# Fitting a minibinder to the strands of a cupin

The surface that this minibinder covers on its target, a cupin, is built mostly from β-strands. Nonpolar side chains lie exposed along them, among charged residues that can form salt bridges and backbone groups that can form hydrogen bonds. The binder, 67 residues long, meets this surface with an N-terminal loop and three helices.

Target sequence: MEITIKQLDEKEFHKLGIKNWPIWEKEISKFSWNYENEEQCYFIEGDATVLAKGNIYKIKKGDFVIFPKGLSTRWVILEPVKKHYKM

Starting binder sequence: SARETLQVDGLKTEAELDRVVDALMSLSSEEGATAYREYLEDPSRVPPELQMVFRVDRAVDEAERAQ

A model of the two together, with the target as the first chain:
């Protein structure tokens, strides 16, 4: 069970319809989040570090990220985040 | 293309996770950039919690440069 981080090309980005997904924004902060459901995210802006047991994930502008169902995380946001998301 | 995940020793308990979170939140952007530069010169110059994070940062940077 692990977070997936990848870059999308234009074809993939448009096929997924990401521009129609709702927006989430978060200021510089820290918080815990448990994923009851899989979440797909496209990061428009920000600097986020996500911690899970045994792993550190660096997330930046332009990343497409999949958070698996059941994952427990800690977030550290060091530059305000703006992302599209779909549950 | 997918970014490779890096396993991190010493990040197995809630207390260890909290210590890393606290270390990251203690730095402004400028202090963070300075600490990372210090890490690249000599990892022992930064606290262990930041060494863990910066090892991941360095791996990501190196992977991107190799592309």
């Amino acid at each position: 069970m692990e977070i997936t981080i990848k870059q999308l090309d234009e074809k993939e980005f448009h096929k997924l319809g990401i521009k129609n997904w709702p927006i989430w924004e978060k200021e510089i902060s820290k918080f815990s989040w448990n994923y009851e459901n899989e979440e797909q995210c496209y990061f428009i802006e920000g600097d986020a570090t996500v911690l899970a047991k045994g792993n550190i994930y660096k997330i930046k502008k332009g990343d497409f990220v999949i958070f698996p169902k059941g994952l427990s995380t800690r977030w550290v946001i060091l530059e305000p985040v703006k992302k599209h998301y779909k549950m | 293309s997918a970014r490779e995940t890096l396993q991190v020793d010493g990040l197995k308990t809630e207390a260890e996770l909290d210590r890393v979170v606290d270390a990251l939140m203690s730095l402004s952007s400028e202090e963070g950039a300075t600490a990372y530069r210090e890490y690249l010169e000599d990892p022992s110059r930064v606290p262990p919690e930041l060494q863990m994070v910066f090892r991941v940062d360095r791996a990501v940077d190196e992977a991107e440069r190799a592309q």

At the start, the binder's loop runs past target Ile5 and the stretch from Gly54 to Tyr57. Helix 1 covers target Leu51 and Val76, helix 2 reaches Glu79, and helix 3 faces Ile56, Lys58 and Lys60. All structures and binding effects described here are computed, not measured. Each round makes one mutation in the baseline, the best design up to that point.

## Round 1: K12Y

Binder Lys12, in the loop, only grazes target Lys53. With tyrosine in its place, predicted affinity is lower, and the starting design remains the baseline. The variant cannot be placed reliably on the target, so no contacts are available to explain the loss.

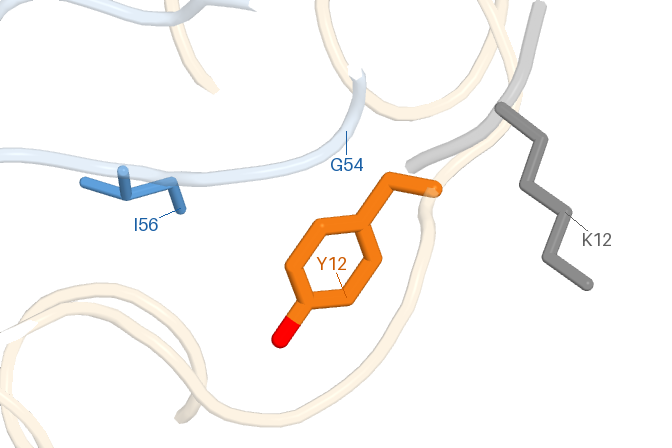
K12Y near target Gly54 and Ile56, with the old side chain in gray, the new one in orange and target residues in blue. Each close-up shows one of several predicted models, with close polar atoms joined by dashes; only those that persist from model to model count as bonds in the text.

## Round 2: T5V

Binder Thr5 rests against target Asn55 and Tyr57, and valine keeps its shape while exchanging the hydroxyl for a methyl group. Predicted binding is much weaker, and the binding mode becomes uncertain. Since the two residues are so close in size, the hydroxyl probably matters.

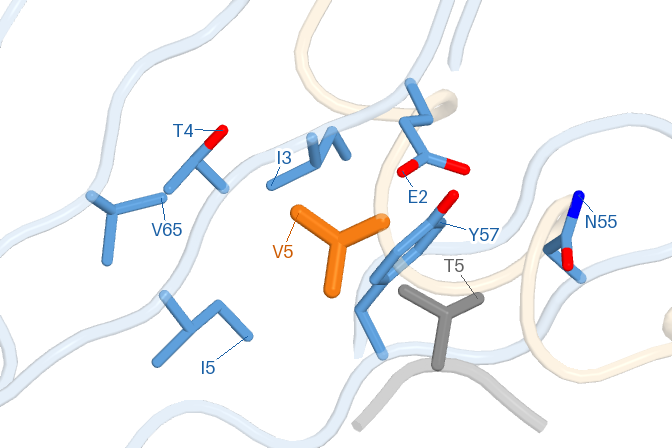
T5V laid onto the baseline pose, with target residues including Ile5, Asn55 and Tyr57.

## Round 3: T5I

The same threonine, beside target Asn55 and Tyr57, now becomes the larger isoleucine. This variant scores far below the baseline and has no dependable placement. Both substitutes retain threonine's β-branch, which suggests that branching and nonpolar surface cannot stand in for its polar group.

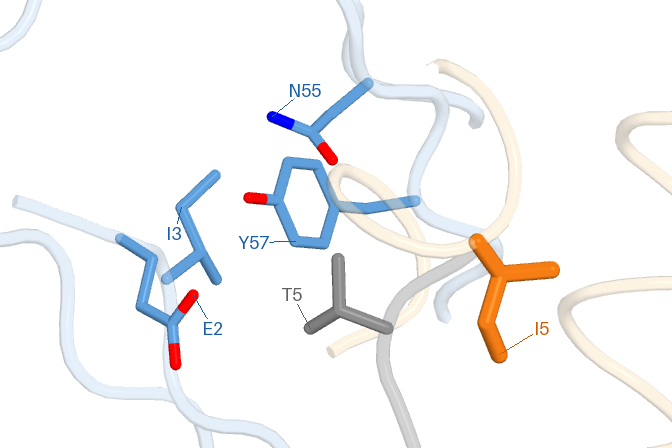
T5I laid onto the baseline pose, with target Glu2, Ile3, Asn55 and Tyr57.

## Round 4: V8I

Binder Val8 touches target Ile56 and shares a backbone hydrogen bond with Gly54. Isoleucine adds a single carbon, and predicted affinity is much lower. The modelled complex is too uncertain to interpret, though a tight space around this loop residue would account for the result.

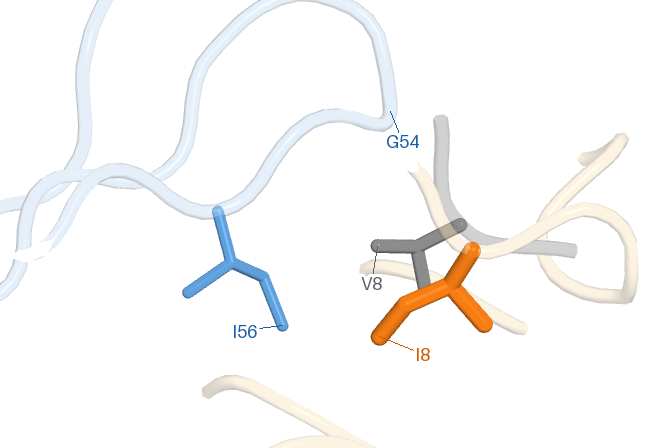
V8I beside target Gly54 and Ile56.

## Round 5: R3S

Serine replaces binder Arg3, which forms a salt bridge with target Asp63, lies against Ile5 and hydrogen-bonds to the backbones of Ile5 and Lys58. The arginine also sits near the like charge of target Lys60. Predicted binding is far weaker, with no well-defined pose. Any relief from repulsion seems to be outweighed by the loss of arginine's reach and charge pairing.

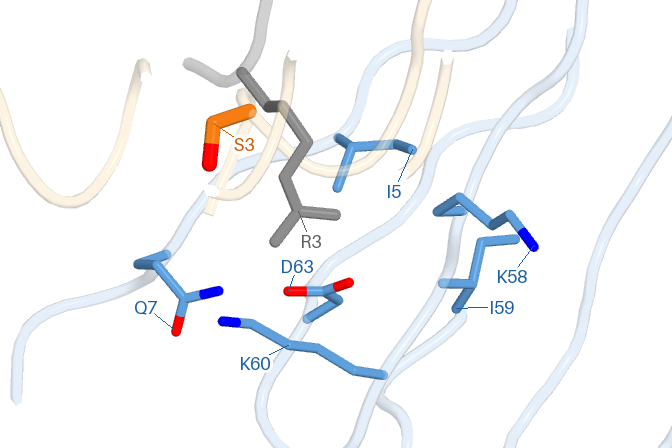
R3S superimposed on the baseline pose, with target residues including Ile5, Lys58, Lys60 and Asp63.

## Round 6: Q7N

Binder Gln7 hydrogen-bonds to target Asn55, and asparagine offers the same amide on a shorter stem. The variant scores far below the baseline, which is still the starting design. Its position on the target is unresolved, but the shortened side chain plausibly fails to reach its partner.

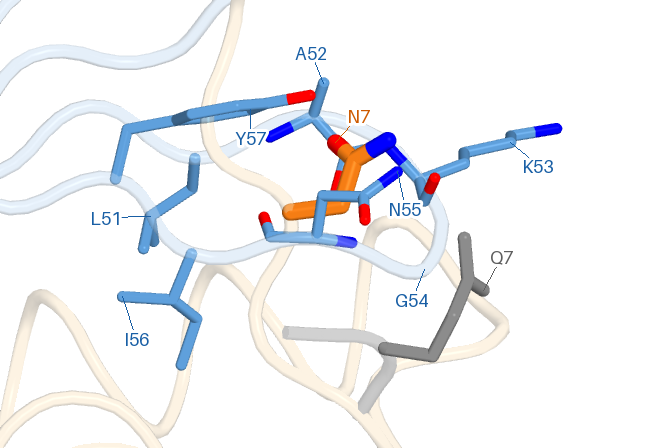
Q7N superimposed on the baseline pose, along target residues Leu51 to Tyr57.

## Round 7: G32R

Binder Gly32, in helix 2, has no lasting contact with the target. With arginine here, predicted affinity is much higher, and G32R enters the baseline.

Arg32 lies against target Leu78, hydrogen-bonds to its backbone and forms a salt bridge with Glu79. Arginine appears well matched to this spot, offering an aliphatic stem to the leucine and a positive tip to the glutamate. The gain comes despite two lost hydrogen bonds, from binder Arg3 and Leu11 to the backbones of target Lys58 and Gly54, respectively.

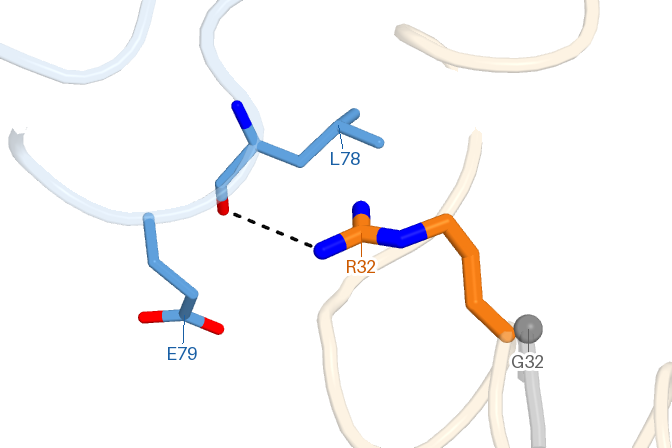
G32R with target Leu78 and Glu79.

## Round 8: L11F

Phenylalanine replaces binder Leu11, a loop residue resting on target Gly54 and Ile56. Predicted binding is much weaker than for the new baseline. The ring keeps both contacts and adds target Leu51, but binder Arg32 loses its salt bridge to Glu79. The extra bulk may shift how the whole binder sits.

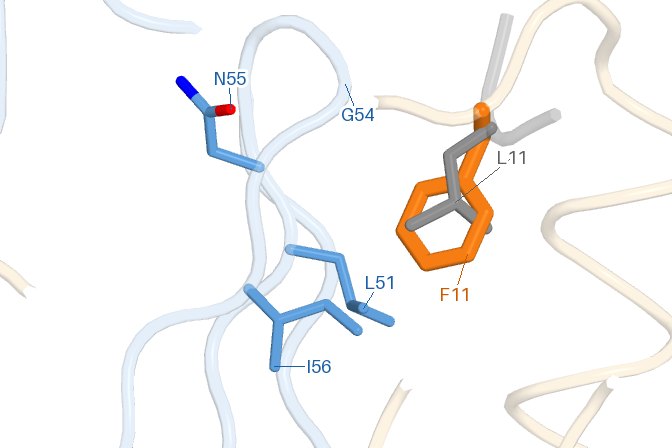
L11F among target Leu51, Gly54, Asn55 and Ile56.

## Round 9: L11P

Binder Leu11, still against target Gly54 and Ile56, next becomes proline. The variant scores above the baseline, and L11P is carried forward with G32R.

Pro11 contacts target Leu51 and Ile56. Along the loop, binder Thr5 gains a hydrogen bond to the backbone of target Ile5, and binder Gln7 both touches and hydrogen-bonds to target Tyr57. Binder Val8 and Arg32 give up their bonds to the backbones of target Gly54 and Leu78. Phenylalanine also reaches Leu51, so the benefit more likely comes from the way proline's compact ring shapes the loop.

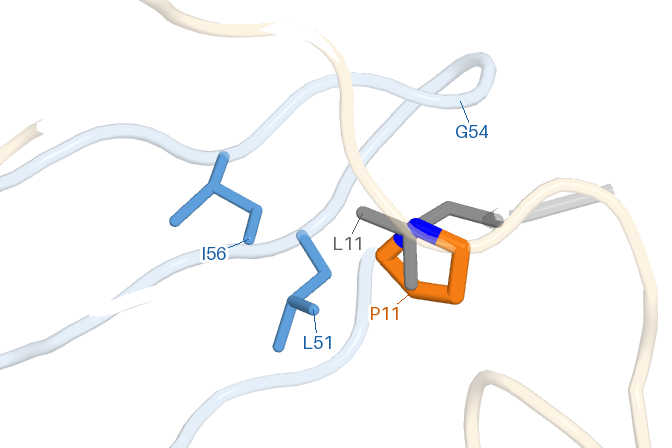
L11P with target Leu51, Gly54 and Ile56.

## Round 10: M52F

Binder Met52, in helix 3, makes only glancing contact with target Ile56. On changing it to phenylalanine, predicted affinity is far lower. The ring settles against Ile56, while binder Ser29 and Arg32 both lose their polar links to target Glu79. A rigid ring may improve local packing at the expense of the wider fit.

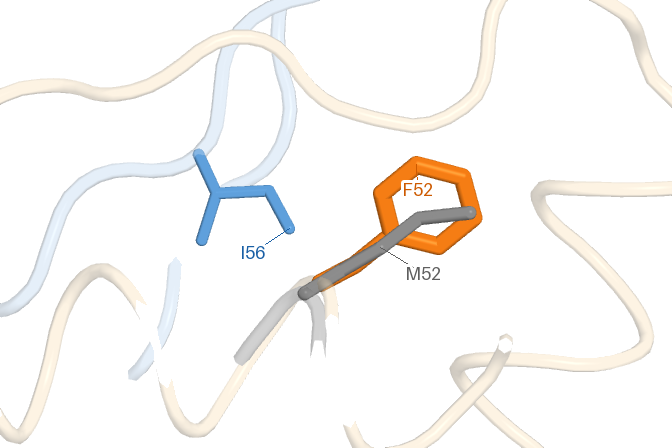
M52F next to target Ile56.

## Round 11: D57E

Binder Asp57, in helix 3, lies against target Lys58 and forms a salt bridge with it. Glutamate carries the same charge one carbon farther out, and predicted binding is weaker. Glu57 still touches the lysine, but the salt bridge disappears, as does the contact between binder Val60 and that lysine. The pairing apparently depends on length as well as charge.

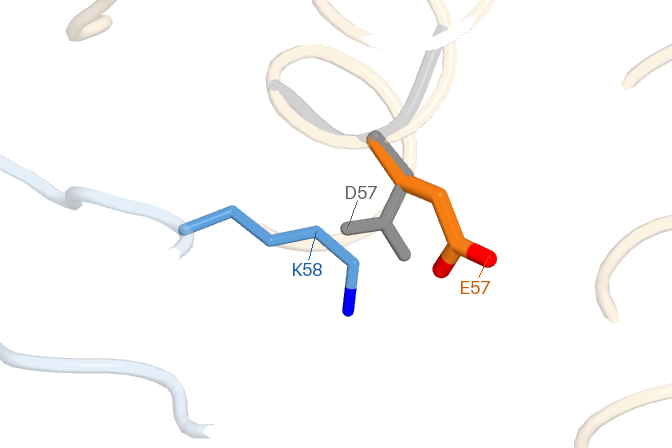
D57E with target Lys58.

## Round 12: L24M

Methionine replaces binder Leu24, which sits in helix 1 against target Thr49, Val76 and Leu78. Predicted affinity is essentially unchanged, and the baseline keeps leucine. Met24 retains Thr49 and Val76 but not Leu78, and binder Ser29 and Arg32 lose their bonds to target Glu79. The contacts do not explain the even result, which cautions against blaming other outcomes on those bonds alone.

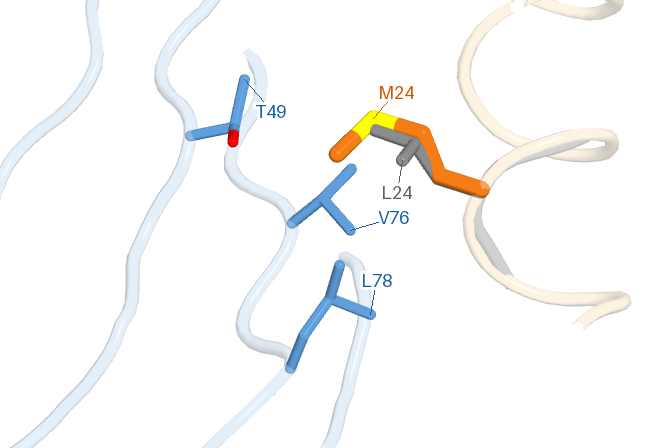
L24M with target Thr49, Val76 and Leu78.

## Round 13: V56W

Binder Val56, in helix 3, contacts target Tyr57 and Lys58. The tryptophan variant scores below the baseline. Its indole adds target Ile56, and binder Arg3 and Glu4 pick up contacts, but binder Thr5 and Gln7 lose the hydrogen bonds gained in round 9. The large ring probably nudges the loop into a less favorable arrangement.

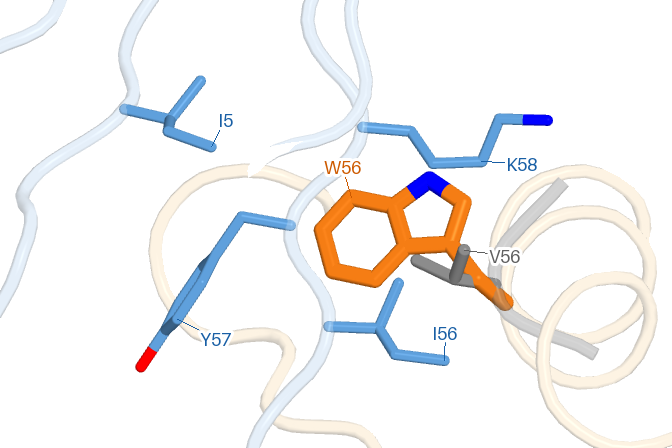
V56W among target Ile5, Ile56, Tyr57 and Lys58.

## Round 14: R32Y

Tyrosine takes the place of binder Arg32, which covers target Leu78 and pairs with Glu79. Predicted binding is much weaker. Tyr32 keeps the leucine contact and hydrogen-bonds to target Lys58, but cannot form the salt bridge. Binder Leu24 and Val60 also lose touch with target Leu78 and Lys58, respectively. Set beside glycine and tyrosine, arginine seems to owe its advantage to charge and flexible reach together.

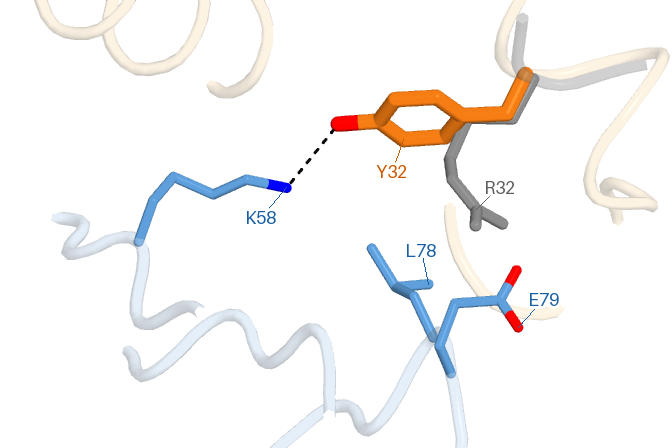
R32Y with target Lys58, Leu78 and Glu79.

## Round 15: V8L

In the current baseline, binder Val8 meets target Ile56 through both packing and a backbone hydrogen bond. With leucine, predicted affinity is lower. The backbone bond survives, but the packing is lost even though the side chain is larger. Together with V8I, this points to a site suited to valine's small size.

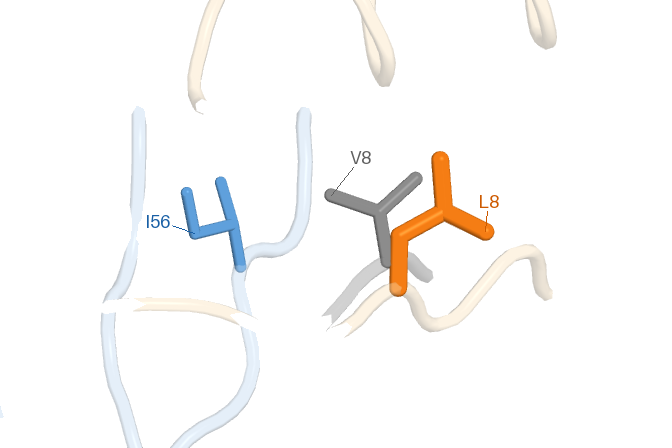
V8L beside target Ile56.

## Round 16: D9P

Proline replaces binder Asp9, a loop residue that just brushes target Gly54, Asn55 and Ile56. Predicted binding is stronger, and D9P joins L11P and G32R in the baseline. Pro9 touches the same residues just as lightly, so contacts do not explain the gain. Proline may hold the loop nearer its bound shape, although removing the negative charge could also contribute.

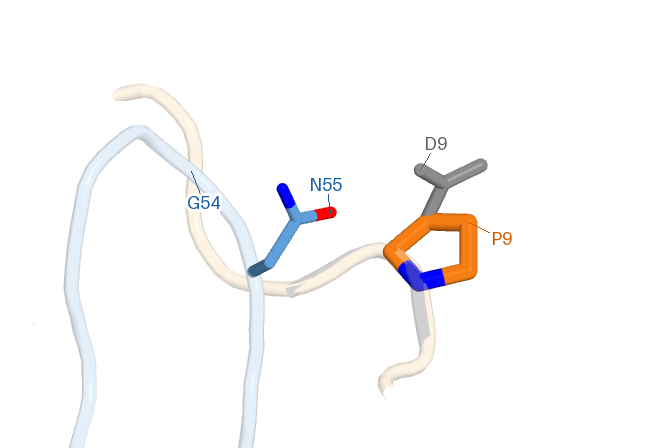
D9P near target Gly54 and Asn55.

## Round 17: R3W

Binder Arg3, whose remaining contact is the salt bridge to target Asp63, becomes tryptophan. The variant scores far below the baseline. Trp3 merely skims target Ile5, Lys6 and Gln7. Binder Thr5 loses its backbone pairing with target Ile5, and binder Gln7 its hydrogen bond to target Tyr57. With small and large neutral replacements both faring poorly, the salt bridge likely anchors this end of the loop.

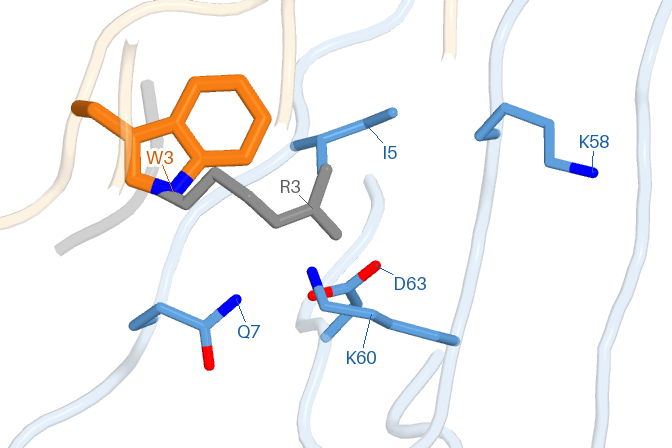
R3W with target Ile5, Gln7, Lys58, Lys60 and Asp63.

## Round 18: D57K

Lysine reverses the charge of binder Asp57, the salt-bridge partner of target Lys58. Predicted affinity is much lower. The two lysines touch but cannot form a salt bridge, and binder Val8, Leu24 and Ser29 lose contacts with target Ile56, Leu78 and Glu79, respectively. Repulsion is a reasonable explanation for a penalty larger than that of glutamate.

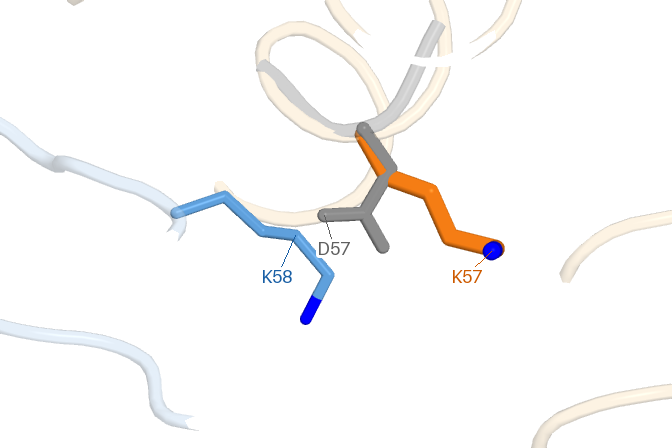
D57K with target Lys58.

## The resulting design: D9P/L11P/G32R

The best design overall is the baseline set in round 16. Its predicted binding is far stronger than that of the starting design, and its interface is modelled with confidence.

Final binder sequence: SARETLQVPGPKTEAELDRVVDALMSLSSEERATAYREYLEDPSRVPPELQMVFRVDRAVDEAERAQ

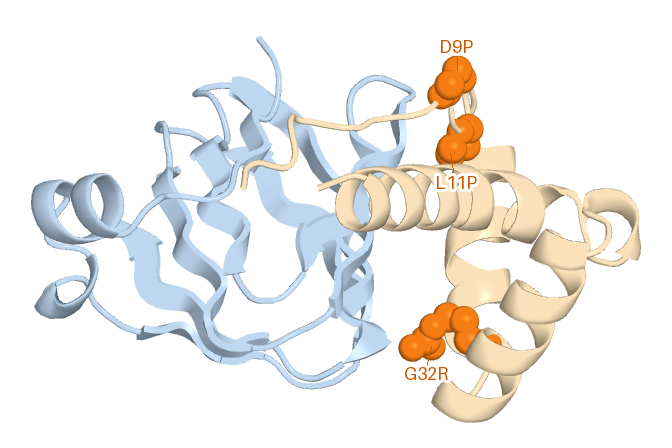
The whole final complex, with the target in pale blue, the binder in pale orange and the side chains of D9P/L11P/G32R as orange spheres.

## What this target wants from a binder

Along target Gly54 to Tyr57, the predictions favor a compact, restrained binder loop, with valine at position 8 and prolines at 9 and 11. Earlier in that loop they favor specific polar residues: arginine at 3 for target Asp63, threonine at 5 for Ile5 and Tyr57, and glutamine at 7 for Asn55 and Tyr57.

On the helices, they favor arginine at 32 across target Leu78 and Glu79, aspartate at 57 opposite Lys58, valine at 56, and leucine or methionine at 24 over Thr49 and Val76. The final model also places binder Val21 and Met25 on target Val76, and pairs binder Glu14 and Asp18 with target Arg74, binder Asp22 with Lys30, and binder Asp61 and Glu64 with Lys60, although no round tests these positions.

The predictions disfavor aromatic replacements at binder positions 3, 11, 12, 32, 52 and 56, nonpolar substitutes for Thr5, shorter side chains at 3 and 7, larger ones at 8, and a longer or positive residue at 57. They favor side chains whose length and charge match the target residue opposite, and which leave the rest of the interface well seated.